# A nanobody against a sigma factor 70 region 4 domain

The surface covered by this nanobody is largely helical, a stretch of nonpolar side chains bordered by charged residues, a short loop and the amino-terminal tail. It belongs to a Novosphingobium protein containing an RNA polymerase sigma factor 70 region 4 type 2 domain.

Target sequence: MSRQPSRRALLRAERRGLSRMTPFQREVFLTLRIETVSYAELARHHGVGVGEIETAFTQALLILMRCVREREPWWRRLWPW

Starting nanobody: QVQLQESGGGLVQAGGSLRLSCAGSGRLSSFPLIAWFRQAPGKEREFVSSILRKGSSTVYRDSVKGRFTIARDNAANAVYLQMNSLKPEDTAVYYCAAVDQRPMRFYWGQGTQVTVSS

Modelled complex:
């Protein structure tokens, strides 16, 4: 049983996760990843409550966790070397 | 880099309570998200509850809402899952997970067994 995914597998899982997020979840996730903004600032920017930002961020992270755990076709782990 | 260790599992009768703890070798408060998952024999690991580093936002699987409470104690460097009104279907190995986003990394504990007898 594989113990840890490679950096490349993690990047592939991240791309899958981003594609599965709603546009709002994705924007919240990417903004909080790149910028040092508070949840309150982001909520004001989007015209929503802070709880909506927190929920979106949580759901985005949970989507990524599920994507990382998904099985990939075996040939993807061996290719390209 | 970070090792997580769950504790507090055991055998309990239906209707009983248990409190699970998650401790880390590094600061748990540095992770955007700490979560509990569980896995029953023959089933996939499923989400139970999560708590954000900033704010007090918590999320629960529908089937545990009102019965389970996740909390963090930064002074103790721990995250807890208080499980009340336990049912036999809550029987599983419970895992603590920590999620980092810079870079994207996921850490899992070894798990703690919870068994609820009817």
């Amino acid at each position: 049983m594989s113990r840890q995914p490679s950096r490349r597998a993690l990047l592939r899982a991240e791309r899958r996760g981003l594609s599965r997020m709603t546009p709002f979840q994705r924007e919240v996730f990417l903004t909080l990843r790149i910028e040092t903004v508070s949840y309150a600032e982001l909520a004001r920017h989007h015209g929503v409550g802070v709880g909506e930002i927190e929920t979106a961020f949580t759901q985005a992270l949970l989507i990524l966790m599920r994507c990382v755990r998904e099985r990939e076709p075996w040939w993807r782990r061996l290719w390209p070397w | 880099q970070v090792q997580l260790q769950e504790s507090g599992g055991g055998l309990v009768q239906a209707g009983g309570s248990l409190r699970l703890s998650c401790a880390g070798s590094g600061r748990l408060s540095s992770f955007p998200l700490i979560a509990w998952f569980r896995q029953a024999p023959g089933k996939e690991r499923e989400f139970v509850s999560s708590i954000l580093r900033k704010g007090s936002s918590t999320v629960y699987r529908d089937s545990v809402k009102g019965r389970f409470t996740i909390a963090r104690d930064n002074a103790a460097n721990a995250v807890y899952l208080q499980m009340n009104s336990l049912k036999p279907e809550d029987t599983a190995v419970y895992y603590c997970a920590a999620v980092d986003q810079r870079p994207m990394r996921f850490y899992w504990g070894q798990g703690t067994q919870v068994t609820v007898s009817s």

All structures and binding outcomes here are computed predictions, not measurements. Residues are numbered sequentially along each chain, without an antibody numbering scheme. Each variant makes replacements in the template, the best nanobody so far.

1. G55R+V99L alters a CDR2 glycine that grazes target Y39 and E54, and a CDR3 valine resting on target M65. The computed result is much weaker binding. No reliable pose emerges, so contacts cannot explain the loss, although either larger side chain might crowd the interface.

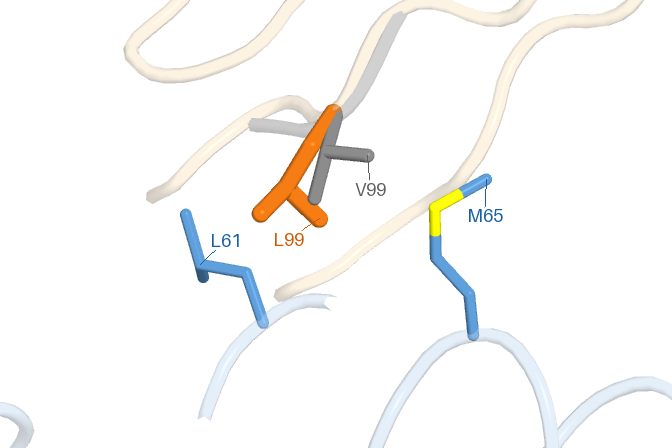
V99L laid onto the template's pose beside target L61 and M65, with the old side chain gray, the new one orange and target residues blue. Throughout, dashed lines are the polar contacts of just the one model drawn; the text follows the consensus of the predictions, so the two can differ.

2. R102Y+F106Y replaces an arginine hydrogen-bonded to the backbone of target L32 and R33, and a phenylalanine lying against target L10, L64, M65 and V68. The pair seems inconsequential for predicted binding, and the template stays. Y102 only brushes target R33, while Y106 keeps the ring's contacts and makes a backbone hydrogen bond to target Q4. Loss and gain may cancel, or both may be minor.

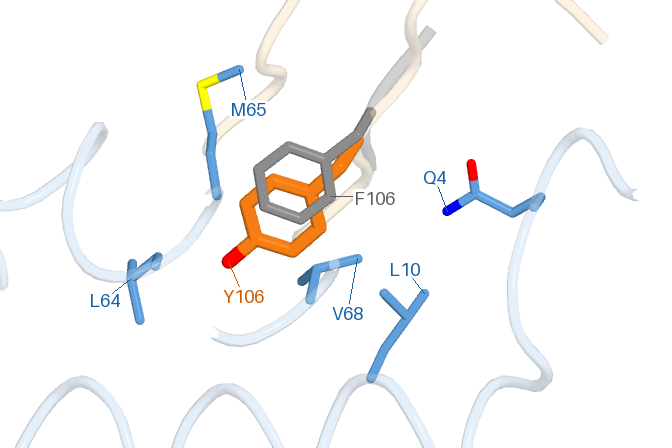
F106Y among target Q4, L10, L64, M65 and V68.

3. L52V+F106R shortens a CDR2 leucine that meets target Y39, E54 and F57, and replaces the ring beside target L64 and V68. I'd call this a heavy loser for predicted binding. The complex cannot be modelled with confidence. A charge on a nonpolar patch is plausibly costly, but the shorter side chain at 52 may contribute.

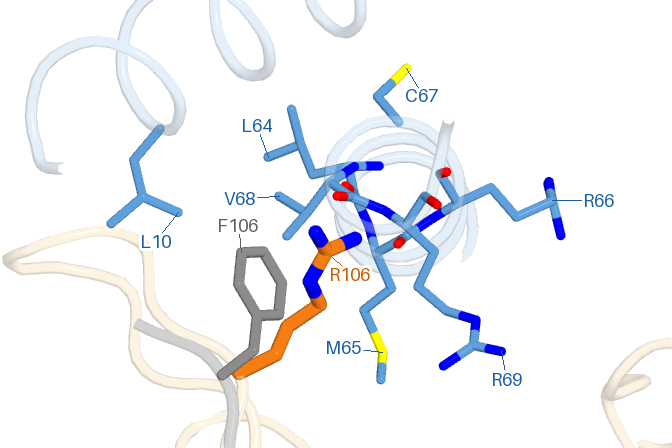
F106R laid onto the template's pose near target L10, L64, M65, V68 and R69.

4. S57A+V59I changes CDR2 residues that touch target E54 and T58, respectively. The predicted outcome is a more stable complex, and this variant becomes the template. A57 stays against target E54, while I59 reaches target T55 as well as T58. Its extra methyl group may improve the fit to the helix, though neither replacement is tested alone.

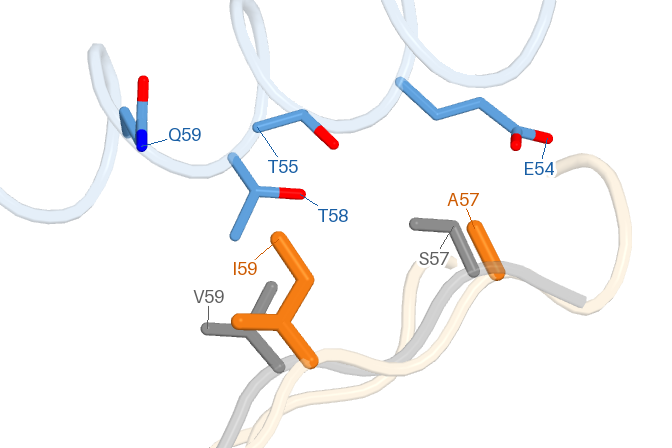
S57A+V59I beside target E54, T55, T58 and Q59.

5. I59V+Y107R shortens the isoleucine spanning target T55 and T58 and replaces a CDR3 tyrosine in glancing contact with target Q4. Binding is computed to be far weaker, and no dependable pose is found. Since the starting design accommodates V59, suspicion falls mainly on the arginine.

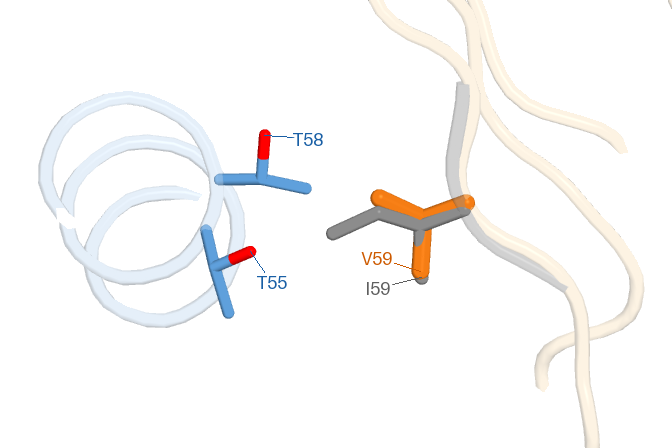
I59V laid onto the template's pose at target T55 and T58.

6. L52V+A57D changes the leucine against target Y39, E54 and F57 and the alanine against target E54. In the template, the pair appears unfavorable to predicted binding. The nanobody's placement is uncertain, but aspartate could repel target E54, and valine may be too short to fill the leucine's space.

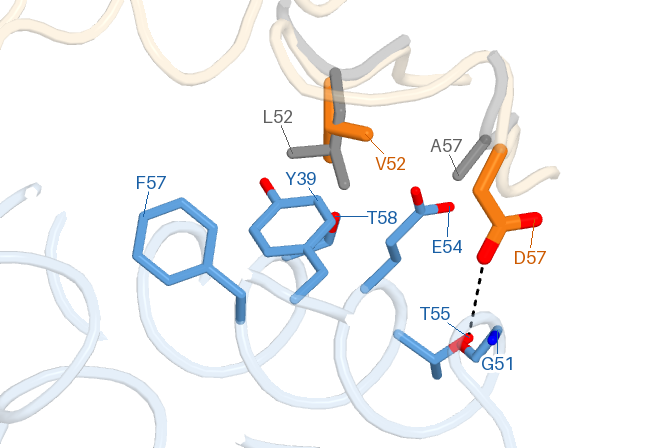
L52V+A57D with target Y39, E54, T55, F57 and T58.

7. V99I+F106W enlarges two CDR3 residues that share target M65, the second also touching target L10, L64, V68 and Q4. I'd call the pair a loser by a wide margin in predicted binding. There is no trustworthy pose to inspect. The bulky indole may not fit, particularly with a larger residue at 99.

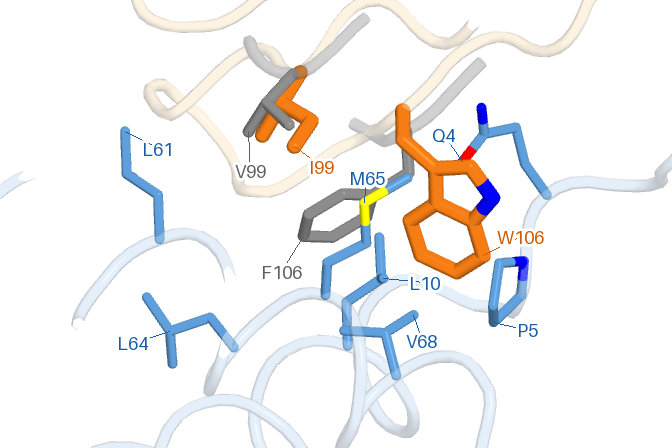
V99I+F106W with target Q4, L10, L61, L64, M65 and V68.

8. S50D+I59L replaces a CDR2 serine that skims target T58 and the isoleucine on target T55 and T58. The modelled outcome is a strongly destabilized complex with no well-defined arrangement. Partly burying a carboxylate could be responsible, as could leucine's different branching.

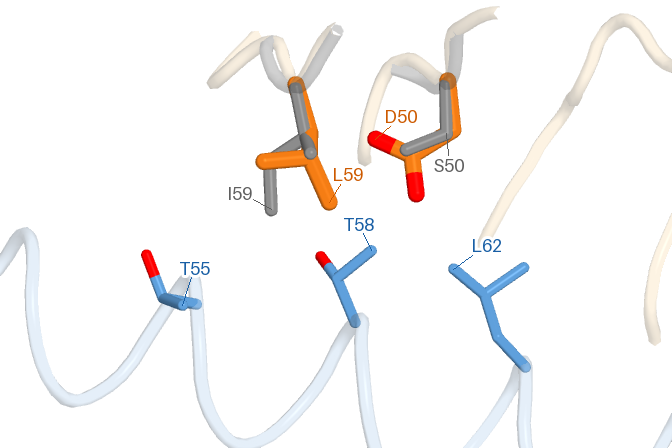
S50D+I59L laid onto the template's pose near target T55, T58 and L62.

9. R102K+P103R changes the arginine that lies on target R33 and bonds to its backbone, along with a CDR3 proline lacking a steady partner. Computed binding is essentially unaltered, and the template is kept. K102 rests on target R33 without the hydrogen bond, and R103 finds no lasting contact. That bond therefore seems dispensable.

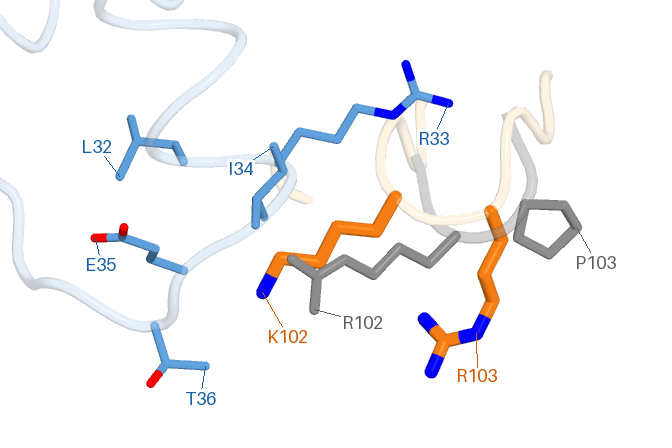
R102K+P103R beside target L32, R33, I34, E35 and T36.

10. M104L+F106V replaces a CDR3 methionine touching target F29 and L64, and the phenylalanine covering target L10, L64, M65 and V68. The pair appears highly favorable to predicted binding and enters the template. L104 meets target E14, L64 and V68, while V106 retains target M65, V68 and the backbone hydrogen bond to Q4. Compact aliphatic side chains may let the loop seat better, although the credit cannot be divided between them.

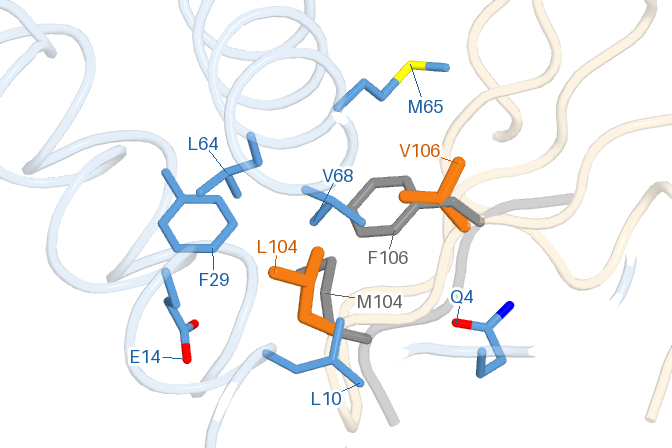
M104L+F106V among target Q4, L10, E14, F29, L64, M65 and V68.

11. R105F+Y107R changes two CDR3 residues that lightly touch target Q4, the first also grazing target L10. I'd call this a loser for predicted binding. F105 has no steady partner and R107 still only brushes target Q4, so the contacts explain little. Y107R also occurs in variant 5, suggesting that the tyrosine is useful.

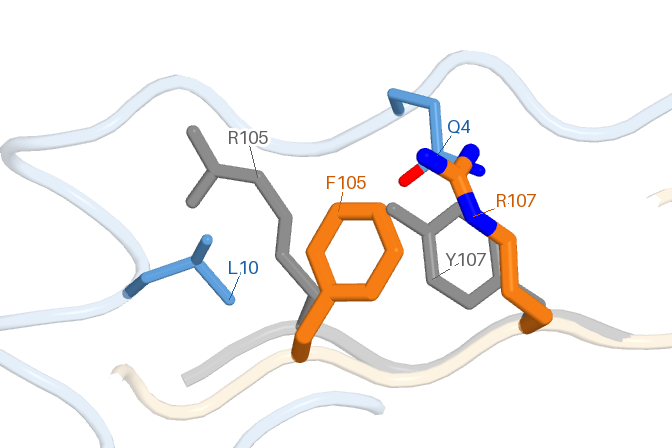
R105F+Y107R near target Q4 and L10.

12. K54N+Q101L replaces a CDR2 lysine on target Y39 and a CDR3 glutamine that hydrogen-bonds to target L32 and R33 and touches F57. The predicted outcome leaves the complex about as stable, so the template stands. N54 loses its contact, L101 lies against target F29, R33, F57 and L61, and binder R53 gains a salt bridge to target E35. These gains may offset the lost hydrogen bonds.

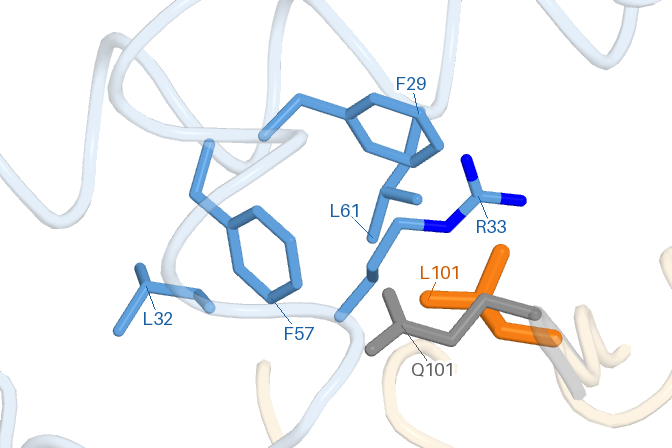
Q101L among target F29, L32, R33, F57 and L61.

13. Q101L+V106F replaces the same glutamine, bonded to target L32 and R33, and the valine on target M65 and V68. Weaker binding is computed. L101 keeps target F57 and a backbone bond to R33. F106 regains target L10 and L64, but binder L104 loses target L64 and V68. As Q101L is tolerated in variant 12, the likelier cause is the ring displacing its neighbor.

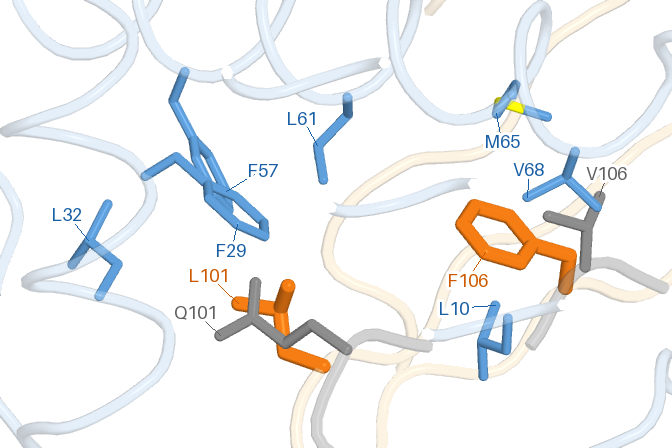
Q101L+V106F with target L10, F29, L32, F57, L61, M65 and V68.

14. L52I+I59T alters the leucine on target Y39, E54 and F57 and the isoleucine on target T55 and T58. The pair seems to matter little for predicted binding and is not carried forward. I52 trades target F57 for T58, while T59 only skims target T58 and Q59. New contacts elsewhere, including a backbone hydrogen bond between binder R53 and target Y39, may compensate.

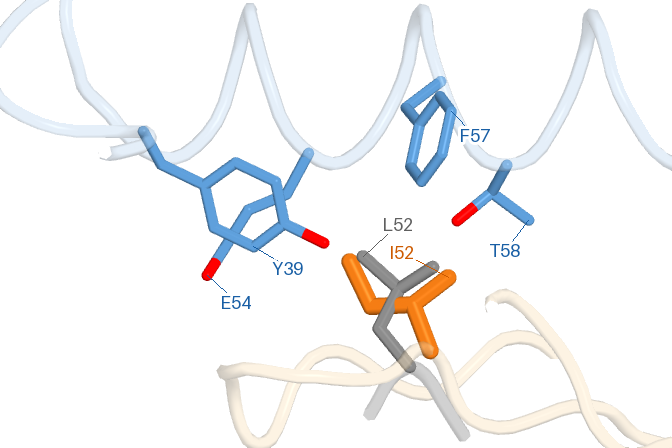
L52I beside target Y39, E54, F57 and T58.

15. P32T+V99I changes a CDR1 proline on target F57 and the valine on target M65. I'd call this a winner for predicted binding, and it becomes the template. Both keep their partners, with T32 adding target L61 and I99 adding target L61 and L64. Binder A35 and A97 now meet target M65, though L104 loses target L64 and V68. Fuller coverage of the helix probably helps. The contrast with variant 7 suggests that the effect of I99 depends on its companions, or that tryptophan caused that loss.

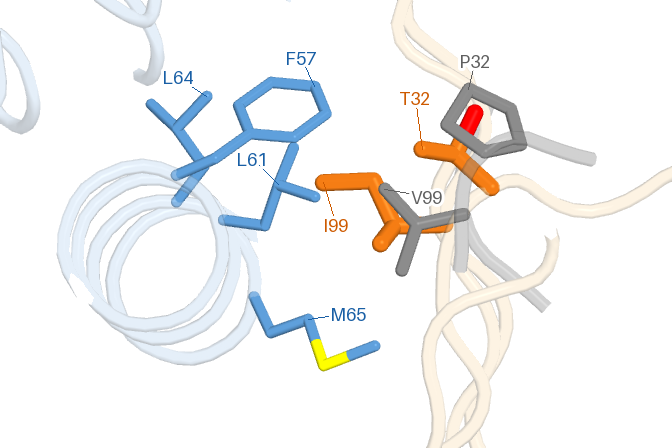
P32T+V99I against target F57, L61, L64 and M65.

16. L33P+I99V replaces a CDR1 leucine on target T58, L61 and L62, and the isoleucine on target L61, L64 and M65. The predicted outcome is severe destabilization, with no credible pose. Proline removes both the leucine side chain and a backbone hydrogen-bond donor, which may compound the shortening at 99.

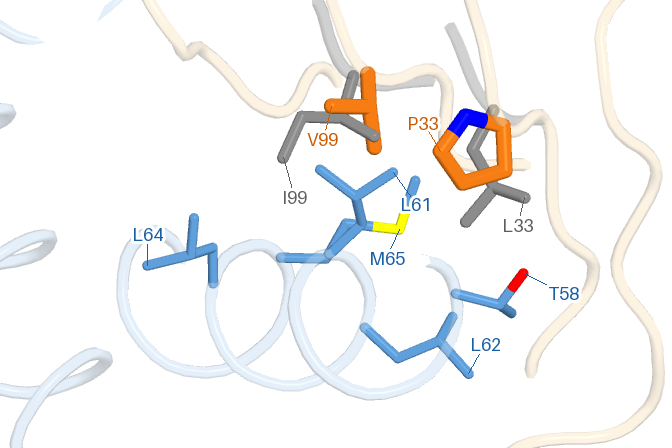
L33P+I99V laid onto the template's pose at target T58, L61, L62, L64 and M65.

17. K54S+I99V shortens the lysine on target Y39 and the isoleucine spanning target L61, L64 and M65. Computed binding is weaker. S54 still touches target Y39, but V99 reaches only target M65, with which binder A35 and A97 lose contact. Because variant 12 tolerates losing the lysine, the missing methyl group at 99 is the likelier cause.

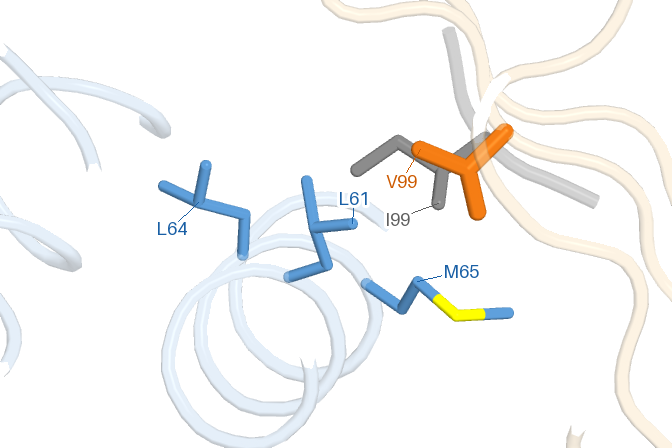
I99V beside target L61, L64 and M65.

18. A35V+R102K changes a CDR1 alanine on target M65 and the arginine bonded to the backbone of target R33. The pair appears immaterial to predicted binding, and the template is retained. K102 preserves the bond. V35 adds target L62, but binder L33 loses that contact and I99 loses target L64, so packing seems merely redistributed.

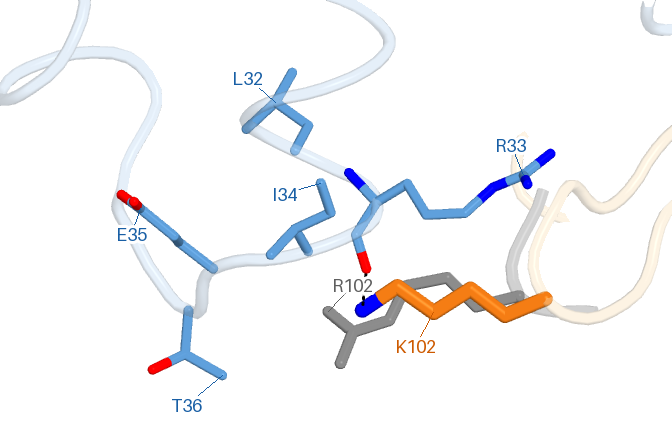
R102K near target L32, R33, I34, E35 and T36.

19. V106H+Y107L replaces the valine on target M65 and V68 and the adjacent tyrosine, both hydrogen-bonded to target Q4 in this template. I'd call this a major loser for predicted binding. H106 keeps the nonpolar contacts, but both bonds disappear and L107 scarcely reaches target Q4. A loosened hold on the tail and a polar ring on a nonpolar patch may each contribute.

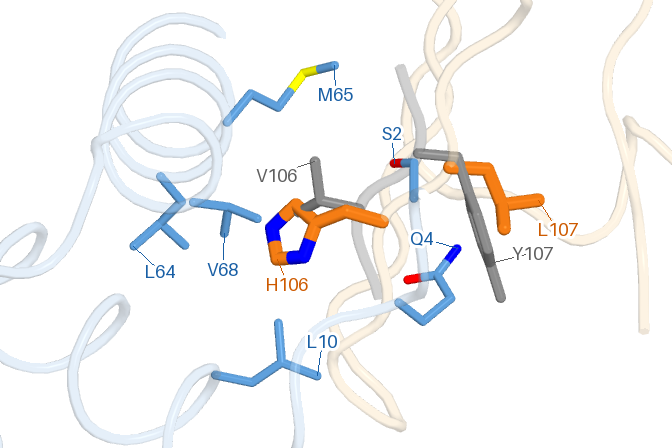
V106H+Y107L with target S2, Q4, L10, L64, M65 and V68.

The best design is variant 15, which carries P32T+S57A+V59I+V99I+M104L+F106V. Its interface is modelled with confidence, and it is predicted to bind far better than the starting nanobody.

Final sequence: QVQLQESGGGLVQAGGSLRLSCAGSGRLSSFTLIAWFRQAPGKEREFVSSILRKGSATIYRDSVKGRFTIARDNAANAVYLQMNSLKPEDTAVYYCAAIDQRPLRVYWGQGTQVTVSS

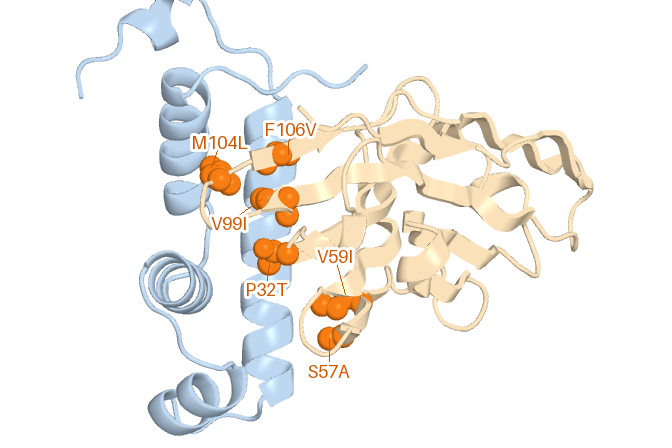
The whole final complex, with the target pale blue, the binder pale orange and side chains that differ from the start as orange spheres.

The predictions favor close nonpolar coverage of the target helix bearing F57, L61, L62, L64, M65 and V68. Binder T32, L33, I99 and V106 supply it, supported by framework F37, F47 and W108. In this setting isoleucine is preferred to valine at 99, and a compact valine at 106, paired with L104, is preferred to a ring. Around this core, the models favor leucine or isoleucine at binder position 52, A57 with I59 beside target E54, T55 and T58, and Y107 against target Q4. Binder positions 54 and 101 to 103 appear more permissive.

The predictions argue against aspartate at binder positions 50 or 57, valine at 52, proline at 33, G55R+V99L, arginine, tryptophan or histidine at 106, and loss of the tyrosine at 107. Since every replacement is made as part of a pair, each preference at a single position remains an inference.